Designing an antibody Fv against acyl carrier protein

The target is an acyl carrier protein from Bacteroidota.

Target sequence: MKNQEIIEKINGFLVEEFEVDADKITPEANLKETLGLDSLDYVDLVVVIESNFGFKVKGEDFVGIVNFQDFYNYILSKVGEKQEVK

Starting Fv, numbered sequentially along each chain: VH: EVQLVESGGGLVQPGRSLRLSCTASGFKFKYYSMSWVRQAPGKGLEWVAEIRYKVKDYHTEYAESVKGRFTISRDDSKSIVYLQMNSLRTEDTALYYCTRRRRVFRPRRGYSRSRLGVWGKGTTVTVSS VL: DIQMTQSPSSVSASVGDRVTITCRASQSISNELNWYQQKPGKAPKLLIYAASRLQSGVPSRFSGSGSGTDFTLTISSLQPEDFASYFCQQSLDNRLTFGGGTKVEME

A model of the two together, with the target as the first chain:
Amino acid sequence: MKNQEIIEKINGFLVEEFEVDADKITPEANLKETLGLDSLDYVDLVVVIESNFGFKVKGEDFVGIVNFQDFYNYILSKVGEKQEVK
Amino acid sequence: EVQLVESGGGLVQPGRSLRLSCTASGFKFKYYSMSWVRQAPGKGLEWVAEIRYKVKDYHTEYAESVKGRFTISRDDSKSIVYLQMNSLRTEDTALYYCTRRRRVFRPRRGYSRSRLGVWGKGTTVTVSS
Amino acid sequence: DIQMTQSPSSVSASVGDRVTITCRASQSISNELNWYQQKPGKAPKLLIYAASRLQSGVPSRFSGSGSGTDFTLTISSLQPEDFASYFCQQSLDNRLTFGGGTKVEME
């Protein structure tokens, strides 16, 4: 799966499933502020990430994720690790 | 502003074909599922077809009444959804609305909130001899 | 396909009246039910989704209730702009279906 396909997949479920305003999704935008999600929504987001990408998300994995580029880099890294282990 | 503008309606004879277009603006079209809903004169609403977006492999679904005759498609570069209508019947006479479908799934909240939140003004198709 | 049976087909009412519209699904749809308002010559407008949640900008006089197979739309005090047709719609199945509609008209 190409990096751009992964990024589009992320943005797609954020917009459609979590009602995030697509116009506000930019690499530099603050993730927490833009998502506007509460703690239950973050649990659902973890489920959606695991379902779409097939890797397990740990709570400590979100430490240091500030903007959308950080979020994309996290997921791209995890997908890369999964592909390497095969 | 979010807008959907339908075009391509008209008067056609039974058995002929027509292609409807819906031009979207004011939102990032490529992230949304799109639908067509029709309303025969003086009648209720009938969902016709849906196309999902690229990440969902552009999956399509059709009402049984149109399956095999109608084809929904989209061009994300132009922000247009199409409805190709073949083998038209008099029963297909209706005002055809383009709609934006939001498919919301919240497993931890235990519900889905799928809905048709944005509608165009429609384009009229009349099928008669 | 999931059949949606809506009643009544029409209601004659006056400003200030309480109006109740019902919708029944042919099988359980949990809370996957939406309500739409359509004024003459206009496109439908979403009022309520997930059986009971108001769409942004919809007045609080509109309310929805029910789950499973039986659902109700209530207008607590009818206003002049509420004379319209109302449709329920299930969203459980990918093949969406609508109720037959209820026309609310001035007495």
């Amino acid at each position: 799966m190409k990096n751009q396909e992964i990024i589009e997949k992320i943005n797609g479920f954020l917009v459609e499933e979590f009602e995030v305003d697509a116009d506000k999704i930019t690499p530099e935008a603050n993730l927490k502020e833009t998502l506007g999600l509460d703690s239950l929504d973050y649990v659902d987001l973890v489920v959606v990430i695991e379902s779409n990408f097939g890797f397990k998300v740990k709570g400590e994995d979100f430490v240091g994720i500030v903007n959308f580029q950080d979020f994309y880099n996290y997921i791209l890294s995890k997908v890369g690790e999964k592909q390497e282990v095969k | 502003e979010v807008q959907l503008v339908e075009s391509g309606g008209g008067l056609v004879q039974p058995g002929r074909s027509l292609r409807l277009s819906c031009t979207a603006s004011g939102f990032k079209f490529k992230y949304y599922s799109m639908s067509w809903v029709r309303q025969a004169p003086g009648k209720g609403l009938e969902w016709v077809a849906e196309i999902r977006y690229k990440v969902k492999d552009y999956h399509t679904e059709y009402a049984e009444s149109v399956k095999g005759r109608f084809t929904i498609s989209r061009d994300d570069s132009k922000s247009i959804v199409y409805l190709q209508m073949n083998s038209l019947r008099t029963e297909d006479t209706a005002l055809y609305y383009c709609t934006r479908r939001r498919r919301v799934f919240r497993p931890r909240r235990g519900y889905s909130r799928s809905r048709l939140g944005v509608w165009g003004k429609g384009t009229t198709v009349t099928v008669s001899s | 396909d999931i059949q949606m049976t809506q009643s009544p087909s029409s209601v004659s009412a006056s400003v200030g009246d309480r109006v109740t519209i019902t919708c029944r699904a042919s099988q359980s749809i949990s809370n996957e039910l939406n309500w739409y308002q359509q004024k003459p010559g206009k496109a439908p407008k979403l009022l309520i989704y997930a059986a009971s949640r108001l769409q942004s900008g919809v007045p609080s006089r509109f309310s929805g209730s029910g789950s499973g197979t039986d659902f109700t739309l209530t207008i607590s005090s009818l206003q002049p702009e509420d004379f319209a047709s109302y449709f329920c719609q299930q969203s459980l199945d990918n093949r969406l279906t609508f109720g037959g509609g209820t026309k609310v008209e001035m007495e």

All structures and changes in binding described here are computed predictions, not measurements.

1. Q: What do VH Y32->V and R106->K do to the starting design? A: They are predicted to impair binding and are dropped. Neither the start nor this candidate can be placed reliably on the target, so contacts cannot explain the result.

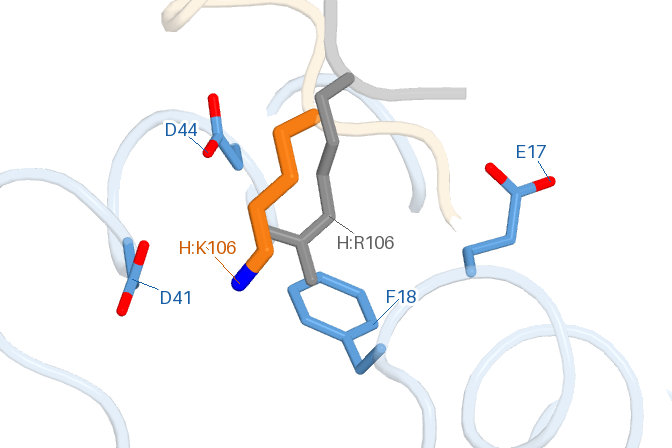
VH R106->K near target E17, F18, D41 and D44, with the old side chain gray, the new one orange and target residues blue. Dashes in these pictures mark polar contacts in a single prediction; only those that persist from model to model count as bonds in the text.

2. Q: How do VH R102->P and R113->L, both in CDR-H3, fare? A: Predicted affinity decreases, and the start remains the best design so far. Removing positive charge may suit this acidic target poorly, but there is no dependable structure to confirm that.

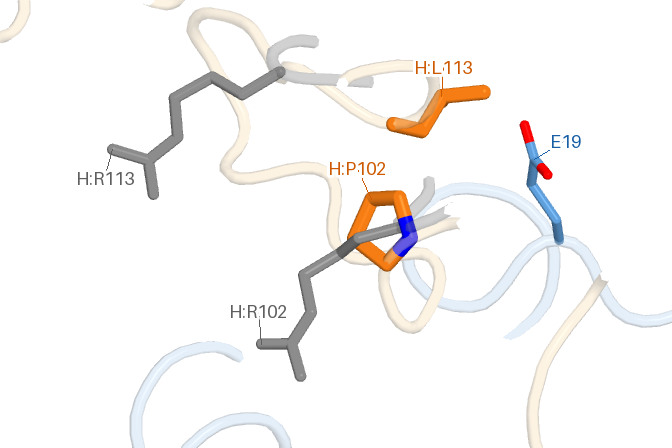
VH R102->P and R113->L near target E19, with the old binder laid onto the new pose.

3. Q: What about larger side chains, VH S33->Y in CDR-H1 and V55->L in CDR-H2? A: This candidate is expected to be a weaker binder and is set aside. Its position on the target is also uncertain, leaving the cause unknown.

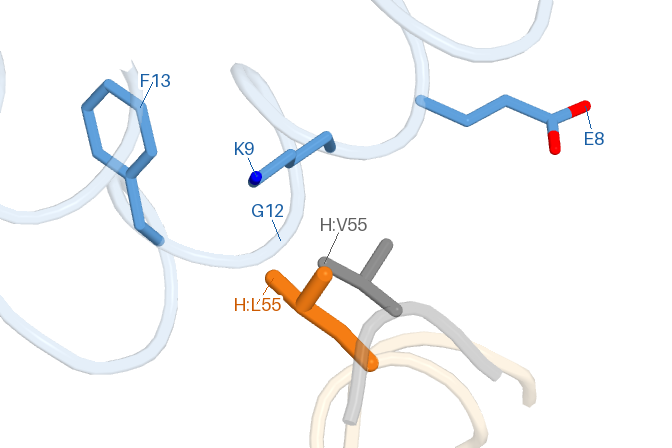
VH V55->L near target E8, K9, G12 and F13.

4. Q: What follows from VH R103->F and R115->Y in CDR-H3? A: The pair is predicted to improve binding and is carried forward. A defined complex now appears, with VH F103 resting against target E16 and VH Y115 hydrogen bonding to target E19. The rings may fit here better than flexible arginines, though neither mutation is tested alone.

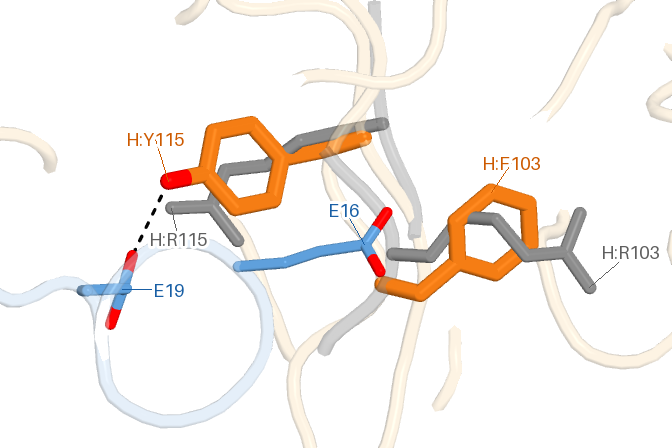
VH R103->F and R115->Y near target E16 and E19.

5. Q: What happens with VH Y31->R in CDR-H1 and P107->K in CDR-H3? A: Predicted affinity is far lower, so neither is kept. In the best design so far, VH Y31 hydrogen bonds to target N11 and lies along the helix at N11, G12 and V15, while VH P107 touches target D44. The candidate has no reliable placement, perhaps because flexible, charged chains replace a flat ring and a loop-stiffening proline.

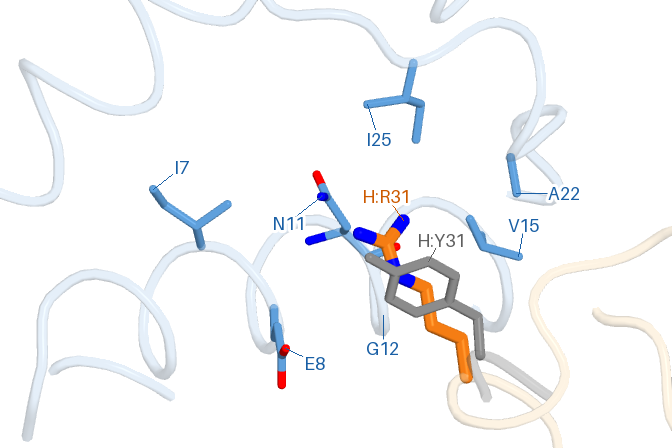
VH Y31->R laid onto the earlier design's pose, near target N11, G12, V15 and A22.

6. Q: How does the Fv respond to VH G26->S in CDR-H1 and R102->I? A: The mutations are predicted to be very harmful and are discarded. VH G26 only grazes target D23, whereas VH R102 hydrogen bonds to the backbone of target V15 and leans on E19. Isoleucine cannot make that bond, which may be why the model no longer settles on a complex.

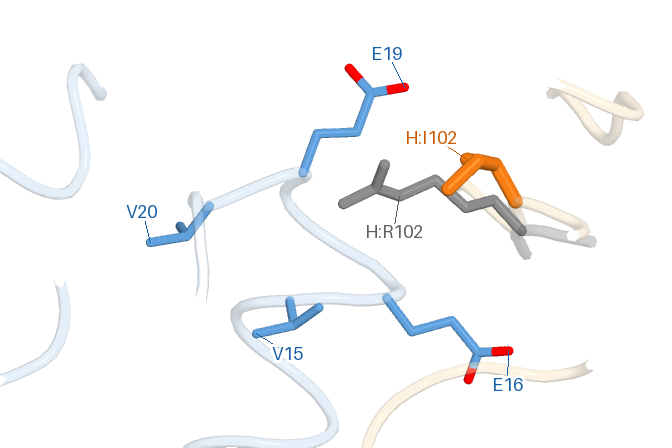
VH R102->I near target V15, E16, E19 and V20.

7. Q: What is the effect of VH Y31->F with R109->G in CDR-H3? A: Predicted affinity decreases sharply, and the pair is dropped. Phenylalanine lacks the hydroxyl that bonds to target N11, and glycine cannot form the salt bridges from VH R109 to target D38 and D41. Either loss could explain why the placement becomes uncertain.

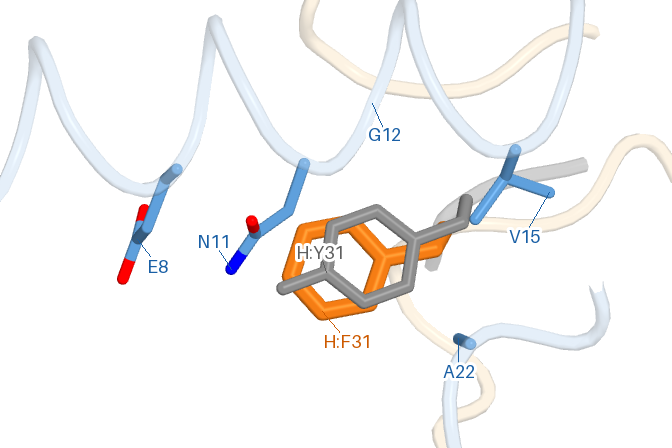
VH Y31->F near target N11, G12, V15 and A22.

8. Q: What do the histidines of VH S33->H and R106->H bring? A: This candidate is expected to be a much weaker binder and is not kept. VH S33 hydrogen bonds to target E16, while VH R106 contacts target F18, bonds to its backbone and forms a salt bridge with D41. The candidate yields no trustworthy complex; histidine may be too bulky at the first site and too weakly charged at the second.

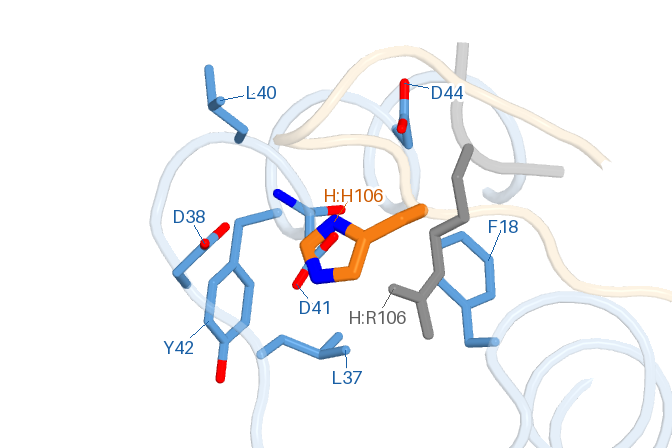
VH R106->H laid onto the earlier design's pose, near target F18, D38, D41 and D44.

9. Q: What about VH Y53->A in CDR-H2 and R108->S in CDR-H3? A: Predicted affinity is far higher, and this becomes the best design so far. VH S108 retains the contact with target V43 and its own backbone's bond to D44, adding hydrogen bonds to D44 and the L40 backbone. VH A53 gives up target G12 but still touches E16. Nearby, VH Y32 gains packing and a hydrogen bond with target A22, and the VH S33 backbone bonds to target E16. Some contacts with target K9, F18 and D41 are lost. The smaller residues may together let the loops seat better.

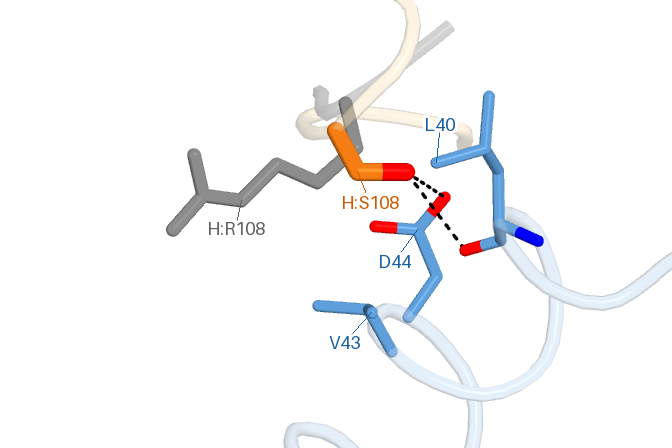
VH R108->S near target L40, V43 and D44.

10. Q: How do VH R106->L and P107->V compare? A: They are predicted to impair binding severely and are left behind. VH R106 pairs with target D41, touches F18 and bonds to the E17 backbone, while VH P107 rests on target D44. Losing both charge and loop rigidity may explain why no clear binding mode remains.

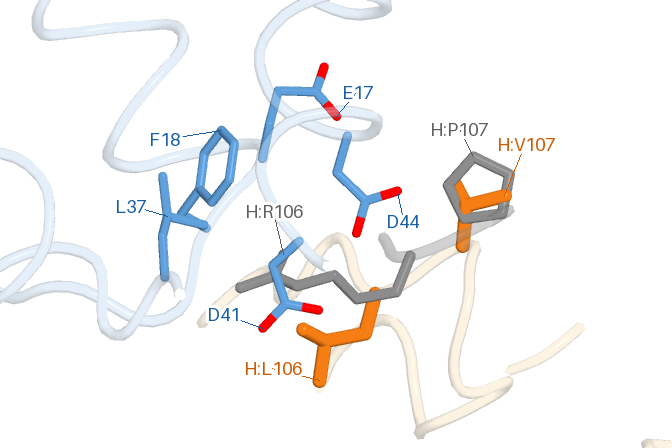
VH R106->L and P107->V near target E17, F18, D41 and D44.

11. Q: What results from VH V55->S with the reversion S108->R? A: Predicted affinity is much lower, so both are rejected. VH V55 covers target G12, F13 and E16, a patch that polar serine probably suits less well. The reversion also removes the serine hydroxyl beside target D44. The candidate cannot be placed with confidence, and the two effects cannot be separated.

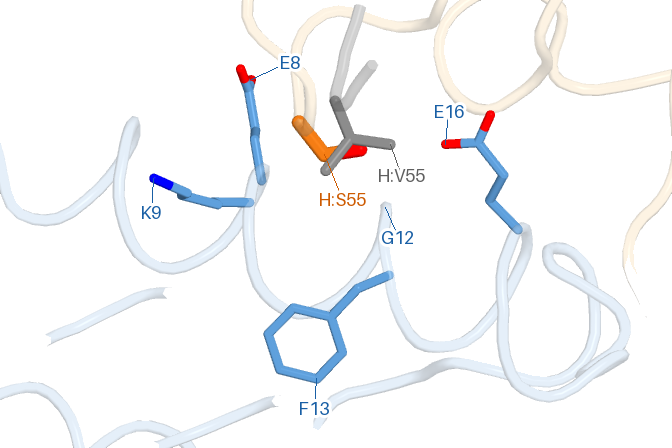
VH V55->S near target G12, F13 and E16.

12. Q: What do VH V104->K in CDR-H3 and VL E32->Q in CDR-L1 do? A: They are predicted to be helpful and join the best design so far. VH K104 reaches target F18 as well as E19, which valine already touched, although VH R106 loses its bond to the target E17 backbone. Neither VL residue makes a lasting target contact. Both mutations make the Fv more positive, which may suit this acidic surface.

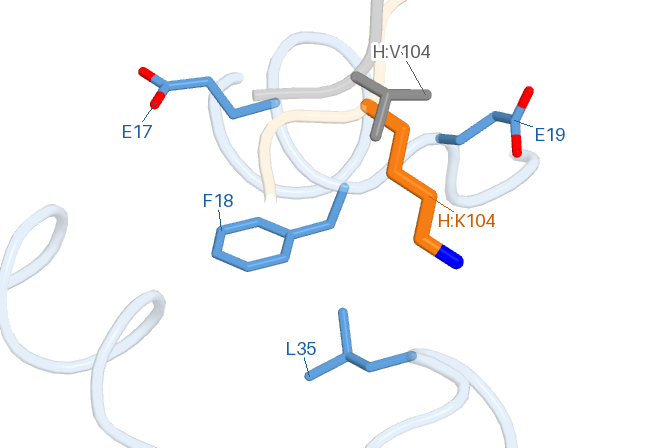
VH V104->K near target E17, F18 and E19.

13. Q: What about VH Y32->K and R113->N? A: Predicted affinity decreases steeply, and neither is kept. VH Y32 lies against target V15 and A22 and bonds to the A22 backbone, while VH R113 forms a salt bridge with target E19. Lysine lacks the ring and asparagine lacks the reach and charge, which plausibly explains the ill-defined complex.

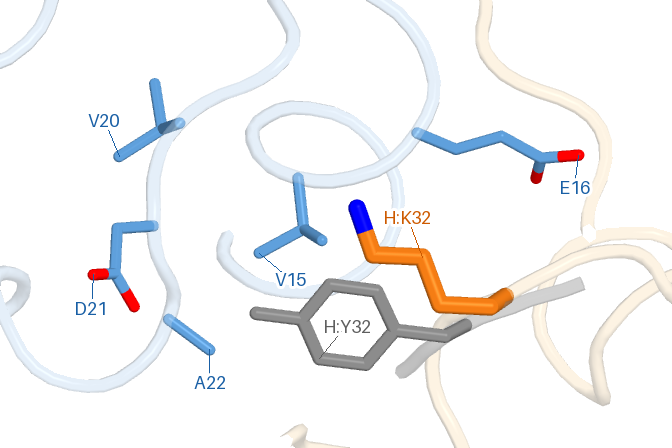
VH Y32->K near target V15, D21 and A22.

14. Q: How do VH F105->D and R113->Y, both in CDR-H3, fare? A: They are predicted to be harmless but bring no clear gain, so they are not adopted. VH D105 keeps the backbone-to-backbone bond with target E17 but replaces packing with a close like charge. VH Y113 trades the salt bridge to target E19 for a hydrogen bond and packing. VH Y31 gains contact with target E8, and VH K104 loses target F18. These changes may roughly cancel.

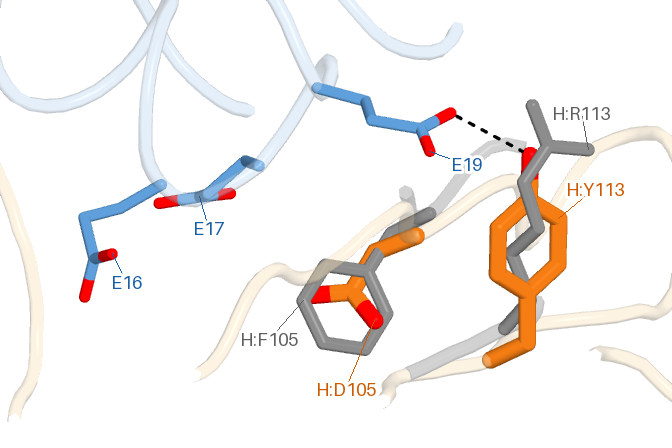
VH F105->D and R113->Y near target E16, E17 and E19.

15. Q: What follows from VH R106->N and S108->G? A: The candidate is expected to be a weaker binder and is dropped. VH N106 loses the salt bridges to target D41 and D44. VH G108 keeps its backbone bond to target D44 but loses the side-chain bond and the V43 contact. New packing of VH F105 and P107 against target V48 and V47, respectively, apparently does not compensate.

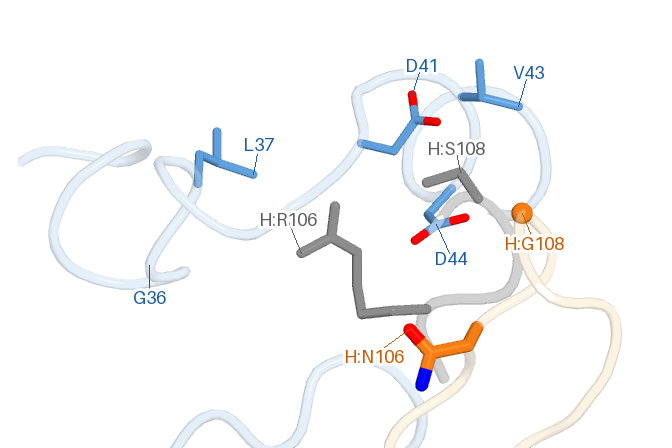
VH R106->N and S108->G near target D41, V43 and D44.

16. Q: What happens when VH F103->Y accompanies R113->Y? A: Predicted affinity is essentially unchanged, and the best design so far stands. Like phenylalanine, VH Y103 touches target E16 and pairs its backbone with that of E19. VH Y113 again contacts and hydrogen bonds to target E19, suggesting that this can substitute for the salt bridge.

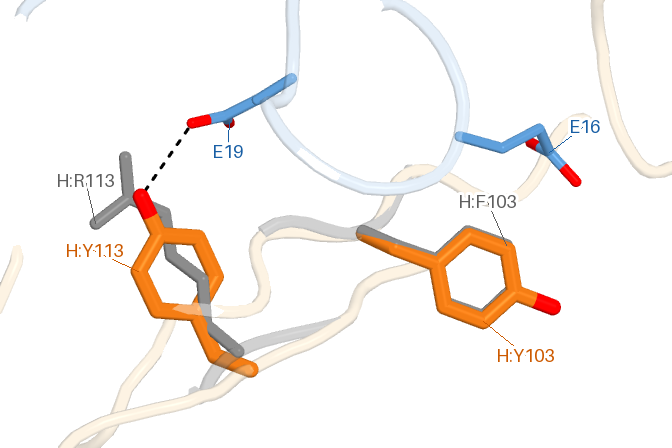
VH F103->Y and R113->Y near target E16 and E19.

17. Q: What is the effect of VH V55->P with R101->K in CDR-H3? A: The pair is predicted to impair binding greatly and is discarded. VH P55 keeps target G12 but loses F13 and E16, and VH K101 loses a faint contact with target E16. VH A53, K56 and S108 also lose their packing against target E16, E17 and V43, respectively. Proline may distort CDR-H2, though its effect is not isolated.

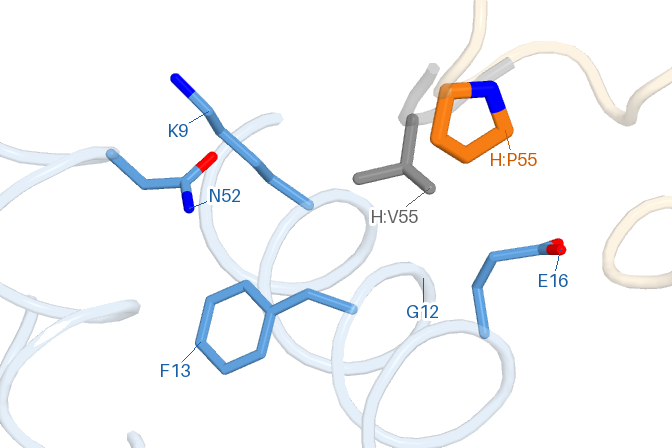
VH V55->P near target G12, F13 and E16.

The best design overall is candidate 12, which is expected to be a far stronger binder than the start and has a confidently modelled interface. It carries VH Y53->A, R103->F, V104->K, R108->S and R115->Y, plus VL E32->Q.

Final sequence: VH: EVQLVESGGGLVQPGRSLRLSCTASGFKFKYYSMSWVRQAPGKGLEWVAEIRAKVKDYHTEYAESVKGRFTISRDDSKSIVYLQMNSLRTEDTALYYCTRRRFKFRPSRGYSRSYLGVWGKGTTVTVSS VL: DIQMTQSPSSVSASVGDRVTITCRASQSISNQLNWYQQKPGKAPKLLIYAASRLQSGVPSRFSGSGSGTDFTLTISSLQPEDFASYFCQQSLDNRLTFGGGTKVEME

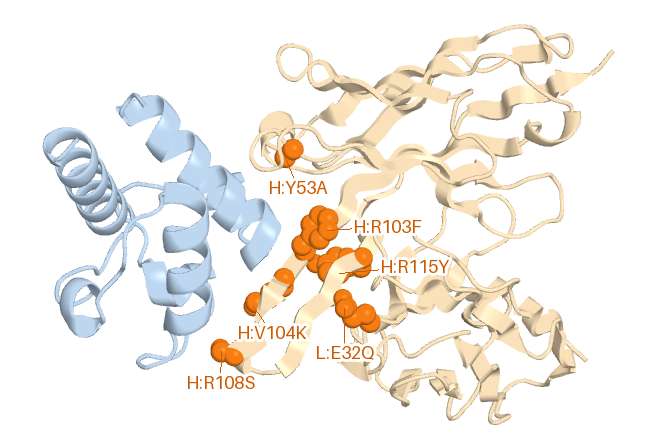
The whole final complex, with the target pale blue, the binder pale orange and side chains that differ from the start as orange spheres.

What does this target want? The predictions favor positive charges and hydrogen-bond donors facing its acidic residues. VH R106 and R109 pair with the target's D38, D41 and D44 cluster, beside a small, polar VH S108. VH S33, R52 and K56 meet target E16 and E17. VH R102, K104, Y115 and either arginine or tyrosine at VH 113 surround target E19, while the backbone at VH 103 and 105 bonds to that of target E19 and E17.

Along the target stretch from N11 to A22, the predictions favor close packing: tyrosines at VH 31 and 32, a small residue at VH 53, valine at VH 55 and an aromatic ring at VH 103. They disfavor replacing those tyrosines with charged residues, putting serine or proline at VH 55, or removing the arginines at VH 102, 106 and 109. Because every mutation comes paired with another, these single-position preferences remain inferences.